Mutations in a nanobody designed against an LppA-like lipoprotein

Target, an LppA-like lipoprotein from Curtobacterium (possibly a single domain): MTPEEAQRDALTLLDQTTASADLDWSSPGEPVSKECPKGVRYQYMVHAPVTSKQAELADSLSEFWRSRGLEVERSQQDFGSKYGRVYGATAKADGNAGAAFEITNGNALVSVNSQCVAGSPDDE

Starting binder, a nanobody numbered sequentially along its chain: DVQLVESGGGLVQPGGSLRLSCAASESTSIFDNPAWYRQGPGEQRELVAVIFYFGVIYYADSVKGRFTISRDNAKNMVYLLMSNLRPEDTAVYYCNRLFQKPWGQGTQVTVSS

Here is the predicted structure of the unmutated complex.
Amino acid sequence: MTPEEAQRDALTLLDQTTASADLDWSSPGEPVSKECPKGVRYQYMVHAPVTSKQAELADSLSEFWRSRGLEVERSQQDFGSKYGRVYGATAKADGNAGAAFEITNGNALVSVNSQCVAGSPDDE
Amino acid sequence: DVQLVESGGGLVQPGGSLRLSCAASESTSIFDNPAWYRQGPGEQRELVAVIFYFGVIYYADSVKGRFTISRDNAKNMVYLLMSNLRPEDTAVYYCNRLFQKPWGQGTQVTVSS
């Protein structure tokens, strides 16, 4: 798998993830390149405002990732009345690829990591 | 993947101050929601402070008004300034991203007369 193919696969999962939730998602920018054992991995991140039903959104995103065959681990913590309950999850796929979300009382954040591929952060 | 190195702990008297530091091996996304946790003897690890993605800061009630979390993105550093320390603040302190693994070695803070 080439660096370009890895980036395309990550963006496809991200696009499918955001399409599963009707929110005002930001555009993904340039990826963050990360070193990994085989060479390089790419991370994309988007966010959207969330005004209500954060638990339902967390359930919906988790169910979508599970329907795609990802192994999902959920976490959450109550940060009191000012910040509310914050929901997190990670979803794992083969080859170090995966996704994560964080949902607060005002914001949803989704990131996707590509598979680790041969190359370096500067050589696409 | 990411290495986190905590430092700045030590032995201090009640009412004293310490500044903990956290260095990450990679910049940017690893510090989305930087957080400090602590684990006292025989206790479970608990969240002390976190900077949320948009800059909103949370503190546990037990440390509110005494501890200050901050970060320096240019230096890829996260800090915890602890003031008016009490014996119950004795713990190993860890930095991480909220809800993330793995953990570093931590830095020991001991508050004792």

All structures and binding outcomes below were predicted by computer, and none was measured.

Step 1. Phe52Tyr altered a binder CDR2 residue that had packed against target loop residues Phe79 and Tyr83 and strand residue Val86. The variant was predicted to perform worse than the running best, the starting design. It could not be placed confidently on the target. The added hydroxyl was probably hard to accommodate in this largely nonpolar patch.

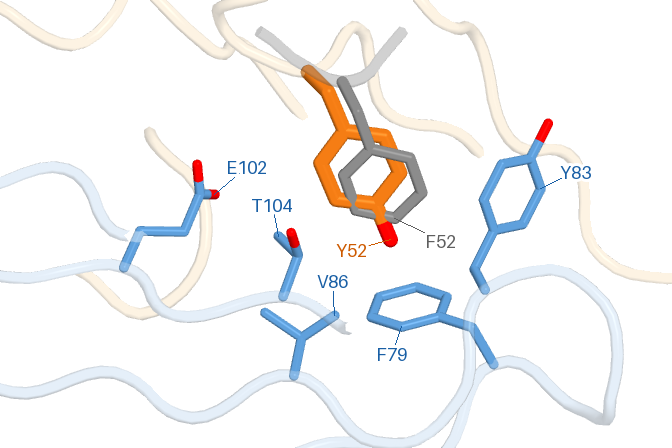
Phe52Tyr beside target Phe79, Tyr83 and Val86, with the old side chain gray, the new one orange and target residues blue. In every panel, a dashed line is a polar contact in that particular model; the discussion ignores those that don't recur across predictions.

Step 2. Tyr53Phe+Phe99Tyr changed two aromatic residues. Tyr53 in CDR2 had rested on target Met45 and Leu109, and Phe99 in CDR3 on target strand residues Ser75, Gln76, Gln77, Val86 and Gly88. Predicted affinity decreased relative to the running best. No reliable pose emerged, and either the removed hydroxyl or the added one could have been responsible.

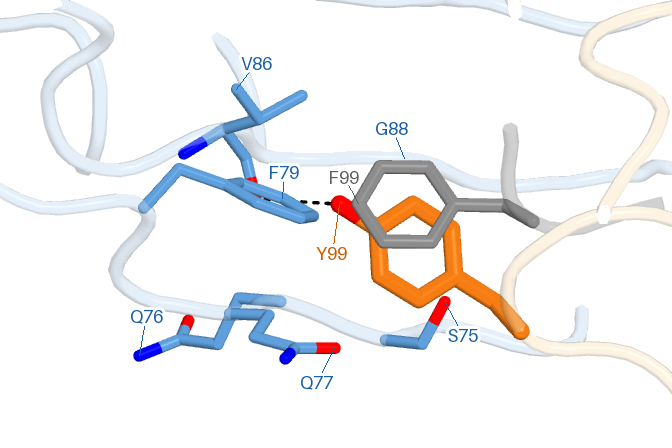
Phe99Tyr with target Ser75, Gln76, Gln77, Val86 and Gly88.

Step 3. Phe54Asn replaced a CDR2 ring that had leaned on target Asn107. The mutation had essentially no effect on predicted binding and was not retained. Asn54 made no persistent contact, while binder Phe52 gained packing against target Glu102. The ring at position 54 therefore appeared dispensable.

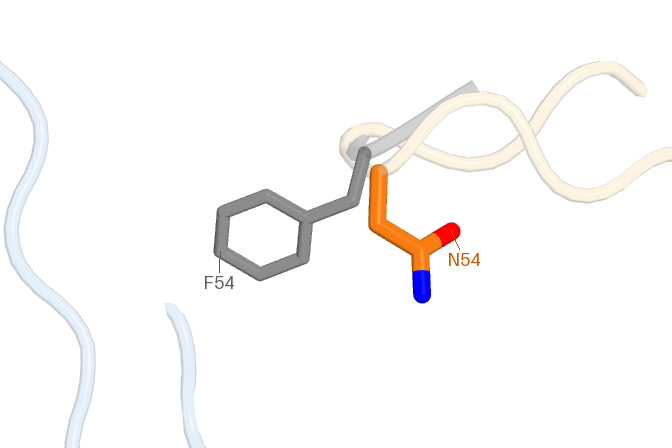
Phe54Asn, with the old binder laid onto the new pose and no target residue near enough to draw.

Step 4. Asn33Lys changed a CDR1 residue that had hydrogen-bonded to target strand residue Glu102. Affinity was expected to fall, and the binding geometry became uncertain. Although lysine can pair with glutamate, its length may have been unsuitable where a short polar side chain already reached.

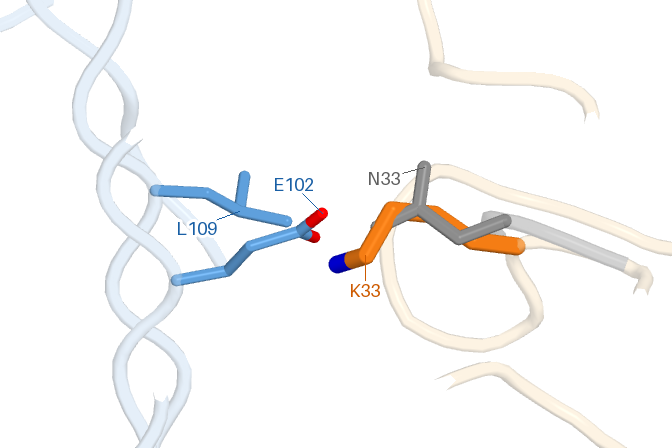
Asn33Lys laid onto the earlier pose, with target Glu102 and Leu109.

Step 5. Phe52Leu+Tyr53Phe+Phe54Asp altered consecutive CDR2 residues. Phe52 had contacted target Phe79, Tyr83 and Val86, Tyr53 target Met45 and Leu109, and Phe54 target Asn107. The combination was predicted to be affinity-reducing. No dependable complex was obtained. Loss of aromatic packing at position 52 was a plausible cause, but was not isolated.

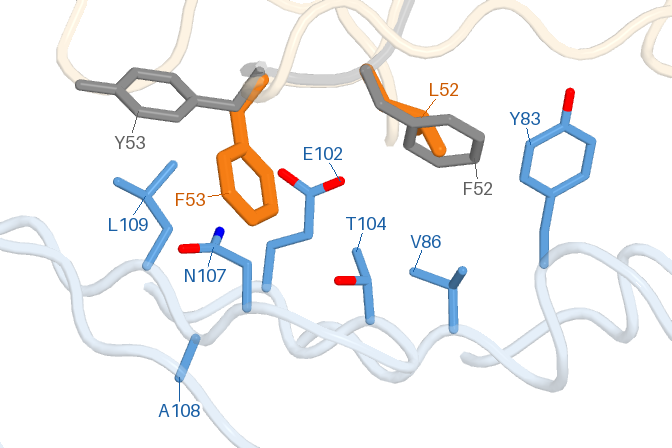
Phe52Leu and Tyr53Phe laid onto the earlier pose, with target Tyr83, Val86, Asn107 and Leu109.

Step 6. Tyr58Trp enlarged a CDR2 side chain that had packed against target Phe79 and Tyr83. The computed effect on binding was favorable, and the variant became the running best. Trp58 kept the contact with target Phe79 but not with Tyr83. The broader indole may have covered Phe79 more effectively, although the contacts alone did not explain the gain.

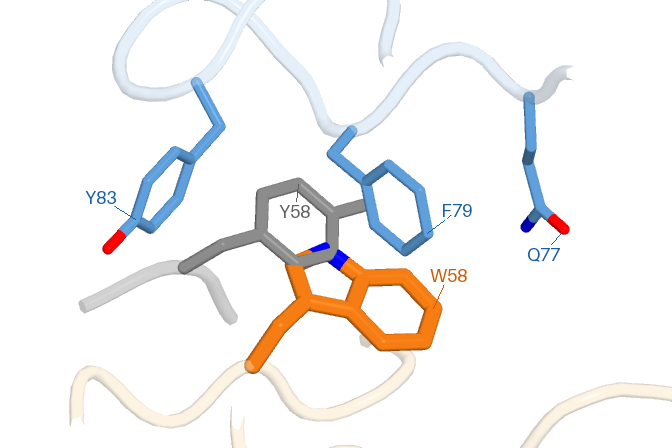
Tyr58Trp with target Gln77, Phe79 and Tyr83.

Step 7. Glu26Asp+Phe52Leu+Trp58Leu made three side chains smaller. Glu26 in CDR1 had touched target Pro37 and formed a salt bridge with target Arg41. Phe52 had contacted target Phe79, Tyr83 and Val86, and Trp58 target Phe79. The variant performed worse than the running best in the prediction. Asp26 lost its contacts, Leu52 moved onto target Glu102, and Leu58 met target Phe79 and Tyr83. Packing around that loop rearranged, with binder Val56 and Leu98 losing contact and Val50 gaining it. Shorter reach and the loss of flat aromatic faces may both have contributed.

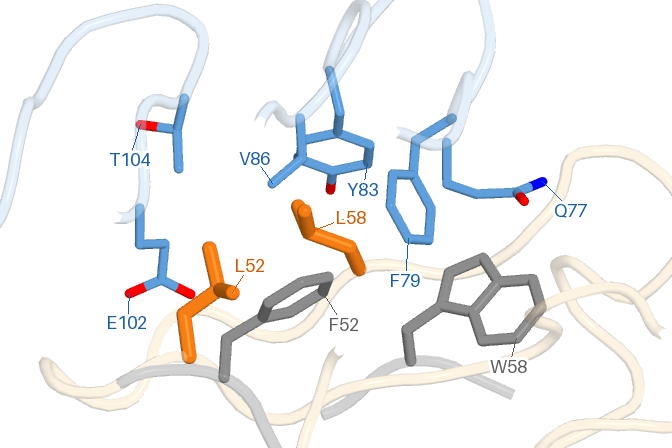
Phe52Leu and Trp58Leu with target Phe79, Tyr83, Val86 and Glu102.

Step 8. Ser29Ile+Val56Leu+Leu98Ser touched every CDR. Ser29 had no stable contact in the running best, Val56 had rested on target Tyr83, and Leu98 on target Phe79. Predicted affinity decreased sharply, and the pose was unresolved. Serine at position 98 would have removed nonpolar cover from target Phe79, though the other mutations could also have mattered.

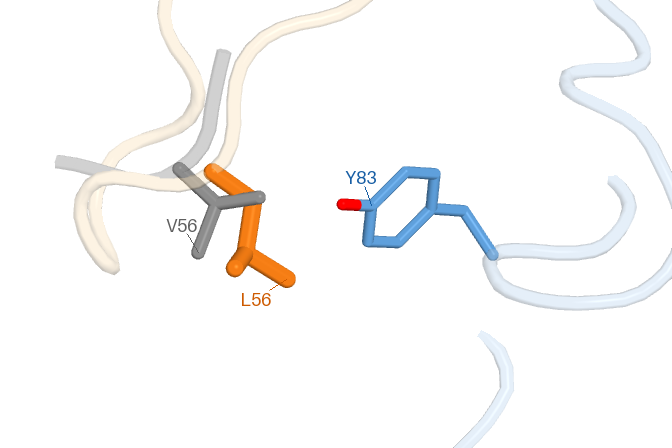
Val56Leu beside target Tyr83.

Step 9. Ser27Arg+Phe99Tyr+Lys101Arg changed CDR1 and CDR3. Ser27 had grazed target Lys34 and Glu35, and Lys101 target Glu73. Phe99 had lain against target Ser75 to Gln77, Phe79 and Gly88, with a backbone hydrogen bond to Ser75. Together the mutations impaired predicted binding. The variant had no well-defined placement. As in step 2, a hydroxyl may have crowded the site of binder Phe99, but neither step tested this alone.

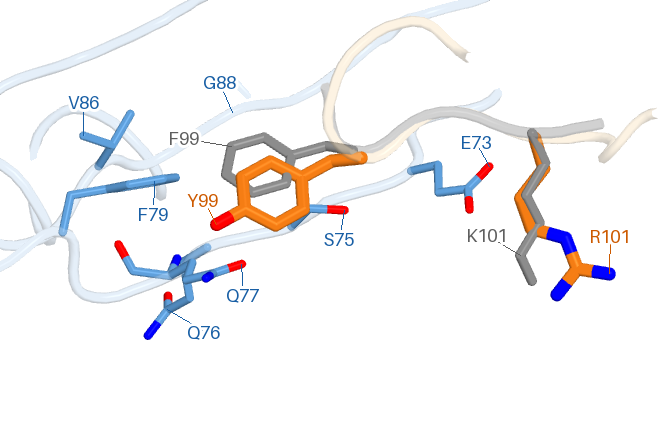
Phe99Tyr and Lys101Arg laid onto the earlier pose, with target Glu73, Ser75, Gln77 and Gly88.

Step 10. Phe52Tyr+Phe99Ser+Lys101His altered the residues facing, respectively, target Phe79, Tyr83 and Val86, the target strands around Ser75 and Gly88, and, loosely, target Glu73. Affinity was expected to drop steeply. No trustworthy pose was found. Phe52Tyr had been unfavorable alone, and removing the ring at position 99 probably compounded the loss.

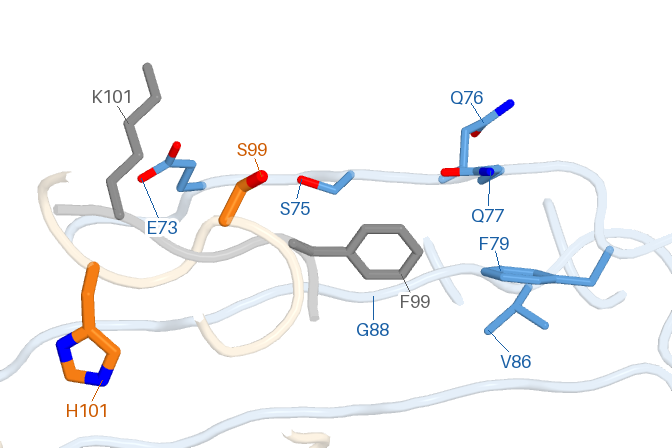
Phe99Ser and Lys101His laid onto the earlier pose, with target Glu73, Ser75, Gln77 and Val86.

Step 11. Ile30Ser+Phe31Val+Gln100Asn replaced two hydrophobic CDR1 residues that lacked lasting contacts, and a CDR3 glutamine that had packed against and hydrogen-bonded to target Thr90. The set was predicted to be affinity-enhancing and was carried forward. The pose shifted: Val31 settled on target Ala100, Phe101 and Glu102, Ser30 brushed target Gln43, Ala100 and Ser111, and Asn100 disengaged. Binder Glu26 reached target Lys34, while hydrogen bonds to target Gln43 and Ser75 were lost. A less bulky CDR1 may have sat more easily against the strands.

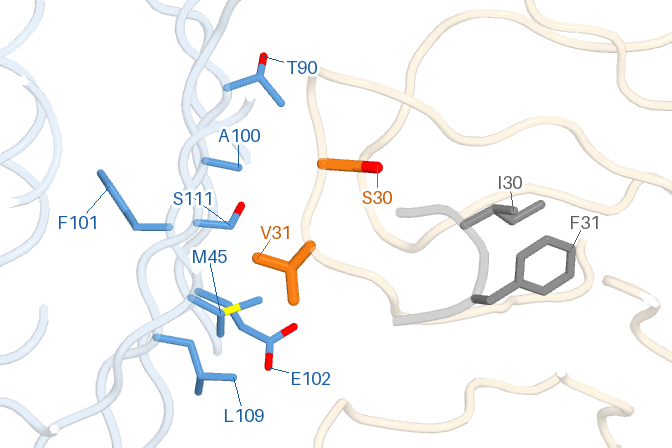
Ile30Ser and Phe31Val, with the old binder laid onto the new pose, near target Ala100, Phe101, Glu102 and Ser111.

Step 12. Asp32Gly+Phe54Asp+Asn100Gln included a return to glutamine at position 100. Asp32 and Asn100 had no consistent contacts, while Phe54 had packed against target His47, Asn107 and Leu109. The modelled effect on binding was favorable, giving a new running best. The pose moved again. Gly32 lay lightly against target Met45, Glu102 and Leu109, and Asp54 skimmed target Tyr83. Gln100 packed against target Glu102 and hydrogen-bonded to the target Phe101 backbone. Binder Tyr53 gained a hydrogen bond to target His47, Asn33 a backbone hydrogen bond to target Glu102, and Asp1 a salt bridge to target Arg41, though Val31 and Glu26 lost some packing. Removing an acid near target Glu102 may have helped these polar contacts form, but credit could not be apportioned.

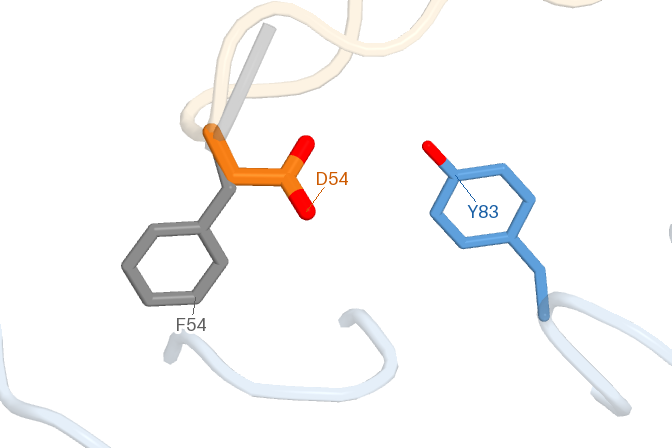
Phe54Asp, with the old binder laid onto the new pose, beside target Tyr83.

Step 13. Phe52Leu+Asp54Met+Phe99Met introduced flexible nonpolar side chains. Phe52 had contacted target Phe79, Tyr83, Val86 and Thr104, and Asp54 had only skimmed target Tyr83. Phe99 had spanned target Ser75 to Gln77, Phe79 and Val86 to Gly88. The variant was predicted to perform far worse than the running best. Its position on the target was uncertain, suggesting that hydrophobicity alone could not replace the rigid rings.

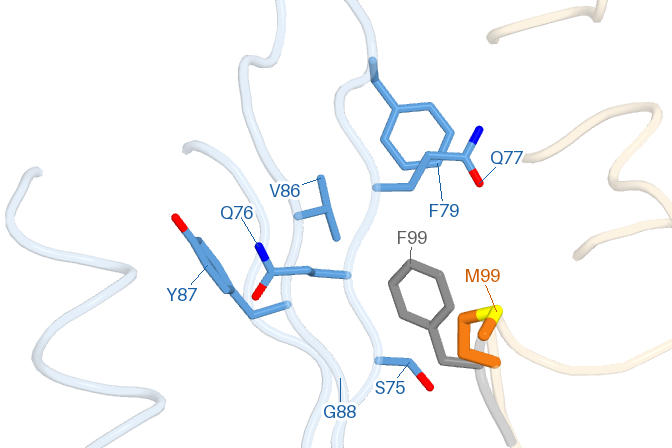
Phe99Met laid onto the earlier pose, with target Ser75 to Gln77, Phe79 and Val86 to Gly88.

Step 14. Asn33Arg+Phe52Tyr+Tyr53Phe changed CDR1 and CDR2. Asn33 had hydrogen-bonded to target Glu102 through side chain and backbone, and Phe52 had occupied the patch around target Phe79. Tyr53 had packed against target His47 and Asn107 and hydrogen-bonded to His47. Computed affinity decreased greatly, and no convincing pose remained. The likely costs were those inferred in steps 1 and 4, plus removal of the hydroxyl at position 53.

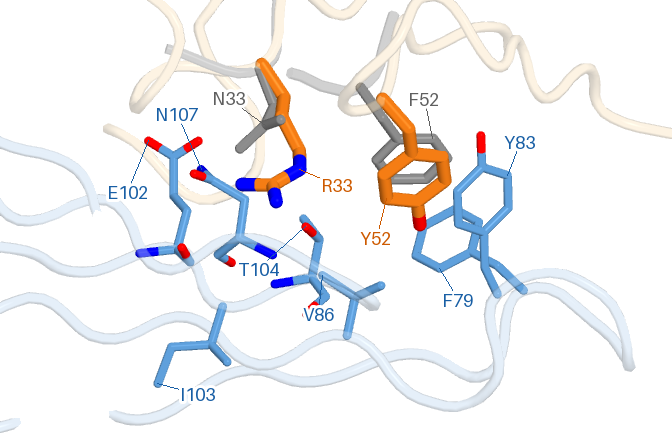
Asn33Arg and Phe52Tyr laid onto the earlier pose, with target Phe79, Tyr83, Val86 and Glu102.

Step 15. Asn33Ser+Tyr53Phe+Trp58Tyr made conservative changes to the residues hydrogen-bonded to target Glu102 and His47 and to the ring on target Phe79. The combination impaired predicted binding. Ser33 preserved the bonds to target Glu102, and Tyr58 still met target Phe79. Phe53 packed against target His47 and Leu109 without a hydrogen bond. Binder Arg97 lost its salt bridge to target Glu102 and its hydrogen bond to target Ser111. These polar losses, and the reversal of step 6, probably contributed.

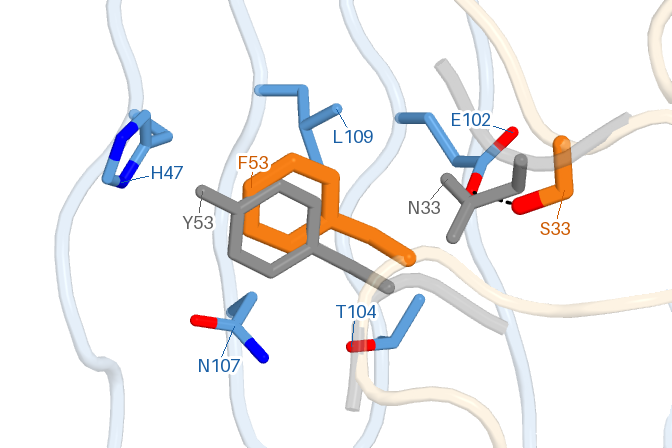
Asn33Ser and Tyr53Phe with target His47, Glu102, Asn107 and Leu109.

Step 16. Val31Gly+Val56Arg replaced a CDR1 valine that no longer held a contact and a CDR2 valine resting on target Tyr83. Affinity was expected to increase, and both mutations were kept. Arg56 retained the packing and added hydrogen bonds to target loop residues Asn105 and Lys82, the latter through the Lys82 backbone. Binder Ile57 and Trp58 regained contact with target Tyr83, and Gly31 just reached target Met45. Arginine's long stem and polar tip seemed well suited to these loops, although the glycine may also have helped.

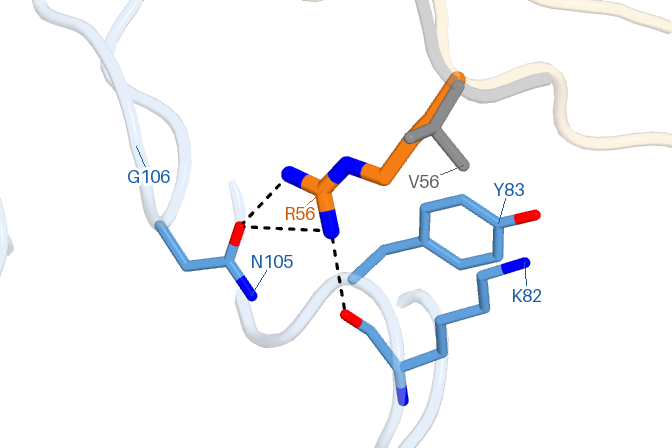
Val56Arg with target Lys82, Tyr83 and Asn105.

Step 17. Ser27Arg+Trp58Asp+Phe99Leu altered a serine grazing target Val32 and Gln43, the indole on target Phe79 and Tyr83, and the ring spanning target Ser75 to Gln77, Phe79 and Val86 to Gly88. The set was predicted to be strongly affinity-reducing. Arg27 found no partner, and Asp58 made only glancing contact with target Phe79. Leu99 stayed on the strands, with a backbone hydrogen bond to target Ser75, but lost target Gln77 and Phe79. Binder Tyr53 also left target His47. Stripping aromatic cover from target Phe79 was a likely cause.

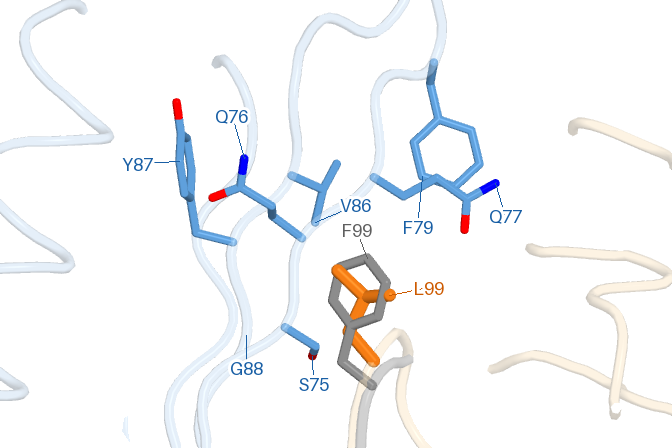
Phe99Leu with target Ser75 to Gln77, Phe79 and Val86 to Gly88.

Step 18. Glu26Asp+Arg97Asn+Phe99Asn introduced short polar side chains. Glu26 had engaged target Lys34 and Arg41, Arg97 target Glu102 and Ser111, and Phe99 the target strands around Ser75 and Gly88. The predicted effect on binding was strongly unfavorable. The pose shifted, Asp26 disengaged, and both asparagines made only faint contacts. The salt bridges from positions 26 and 97 disappeared, as did that between binder Lys101 and target Glu73. The replacements probably lacked the necessary reach, charge or surface.

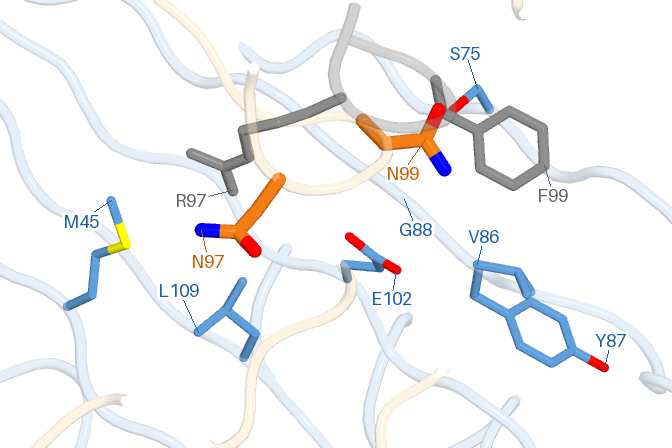
Arg97Asn and Phe99Asn with target Met45, Ser75, Gly88 and Glu102.

The best design came from step 16 and carried Ile30Ser+Phe31Gly+Asp32Gly+Phe54Asp+Val56Arg+Tyr58Trp. It was predicted to bind far better than the starting design, with a confidently modelled interface.

Final binder: DVQLVESGGGLVQPGGSLRLSCAASESTSSGGNPAWYRQGPGEQRELVAVIFYDGRIWYADSVKGRFTISRDNAKNMVYLLMSNLRPEDTAVYYCNRLFQKPWGQGTQVTVSS

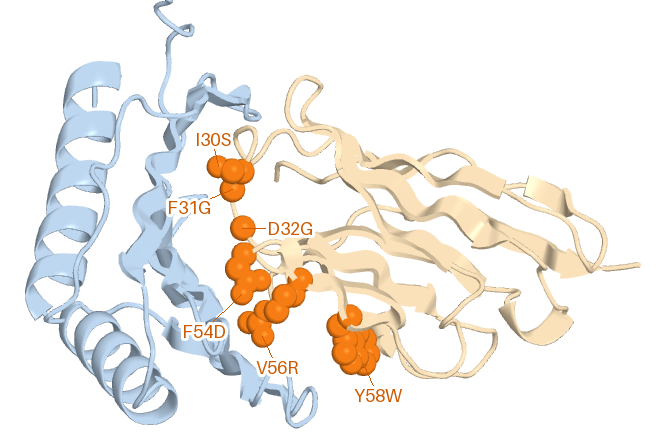
The final complex, with the target pale blue, the binder pale orange and side chains differing from the start as orange spheres.

The predictions favored aromatic cover over target Phe79, Tyr83 and the neighboring strands, supplied by binder Phe52, Trp58 and Phe99 and supported by Leu47 and Leu98. Around this core they favored polar side chains of suitable length. Binder Asn33 and Arg97 engaged target Glu102, Tyr53 bonded to target His47, Arg56 to target Lys82 and Asn105, and Gln100 to the target Phe101 backbone. Binder Glu26 and Lys101 formed salt bridges with target Arg41 and Glu73. Small residues were favored at binder positions 30 to 32, and position 54 needed no ring.

The predictions argued against a hydroxyl at binder position 52 and a long basic side chain at 33. Every variant that replaced Phe99, Tyr53 or Trp58, or shortened Glu26 or Arg97, also fared worse. Those changes were always accompanied by others, so the case for avoiding each one was less direct.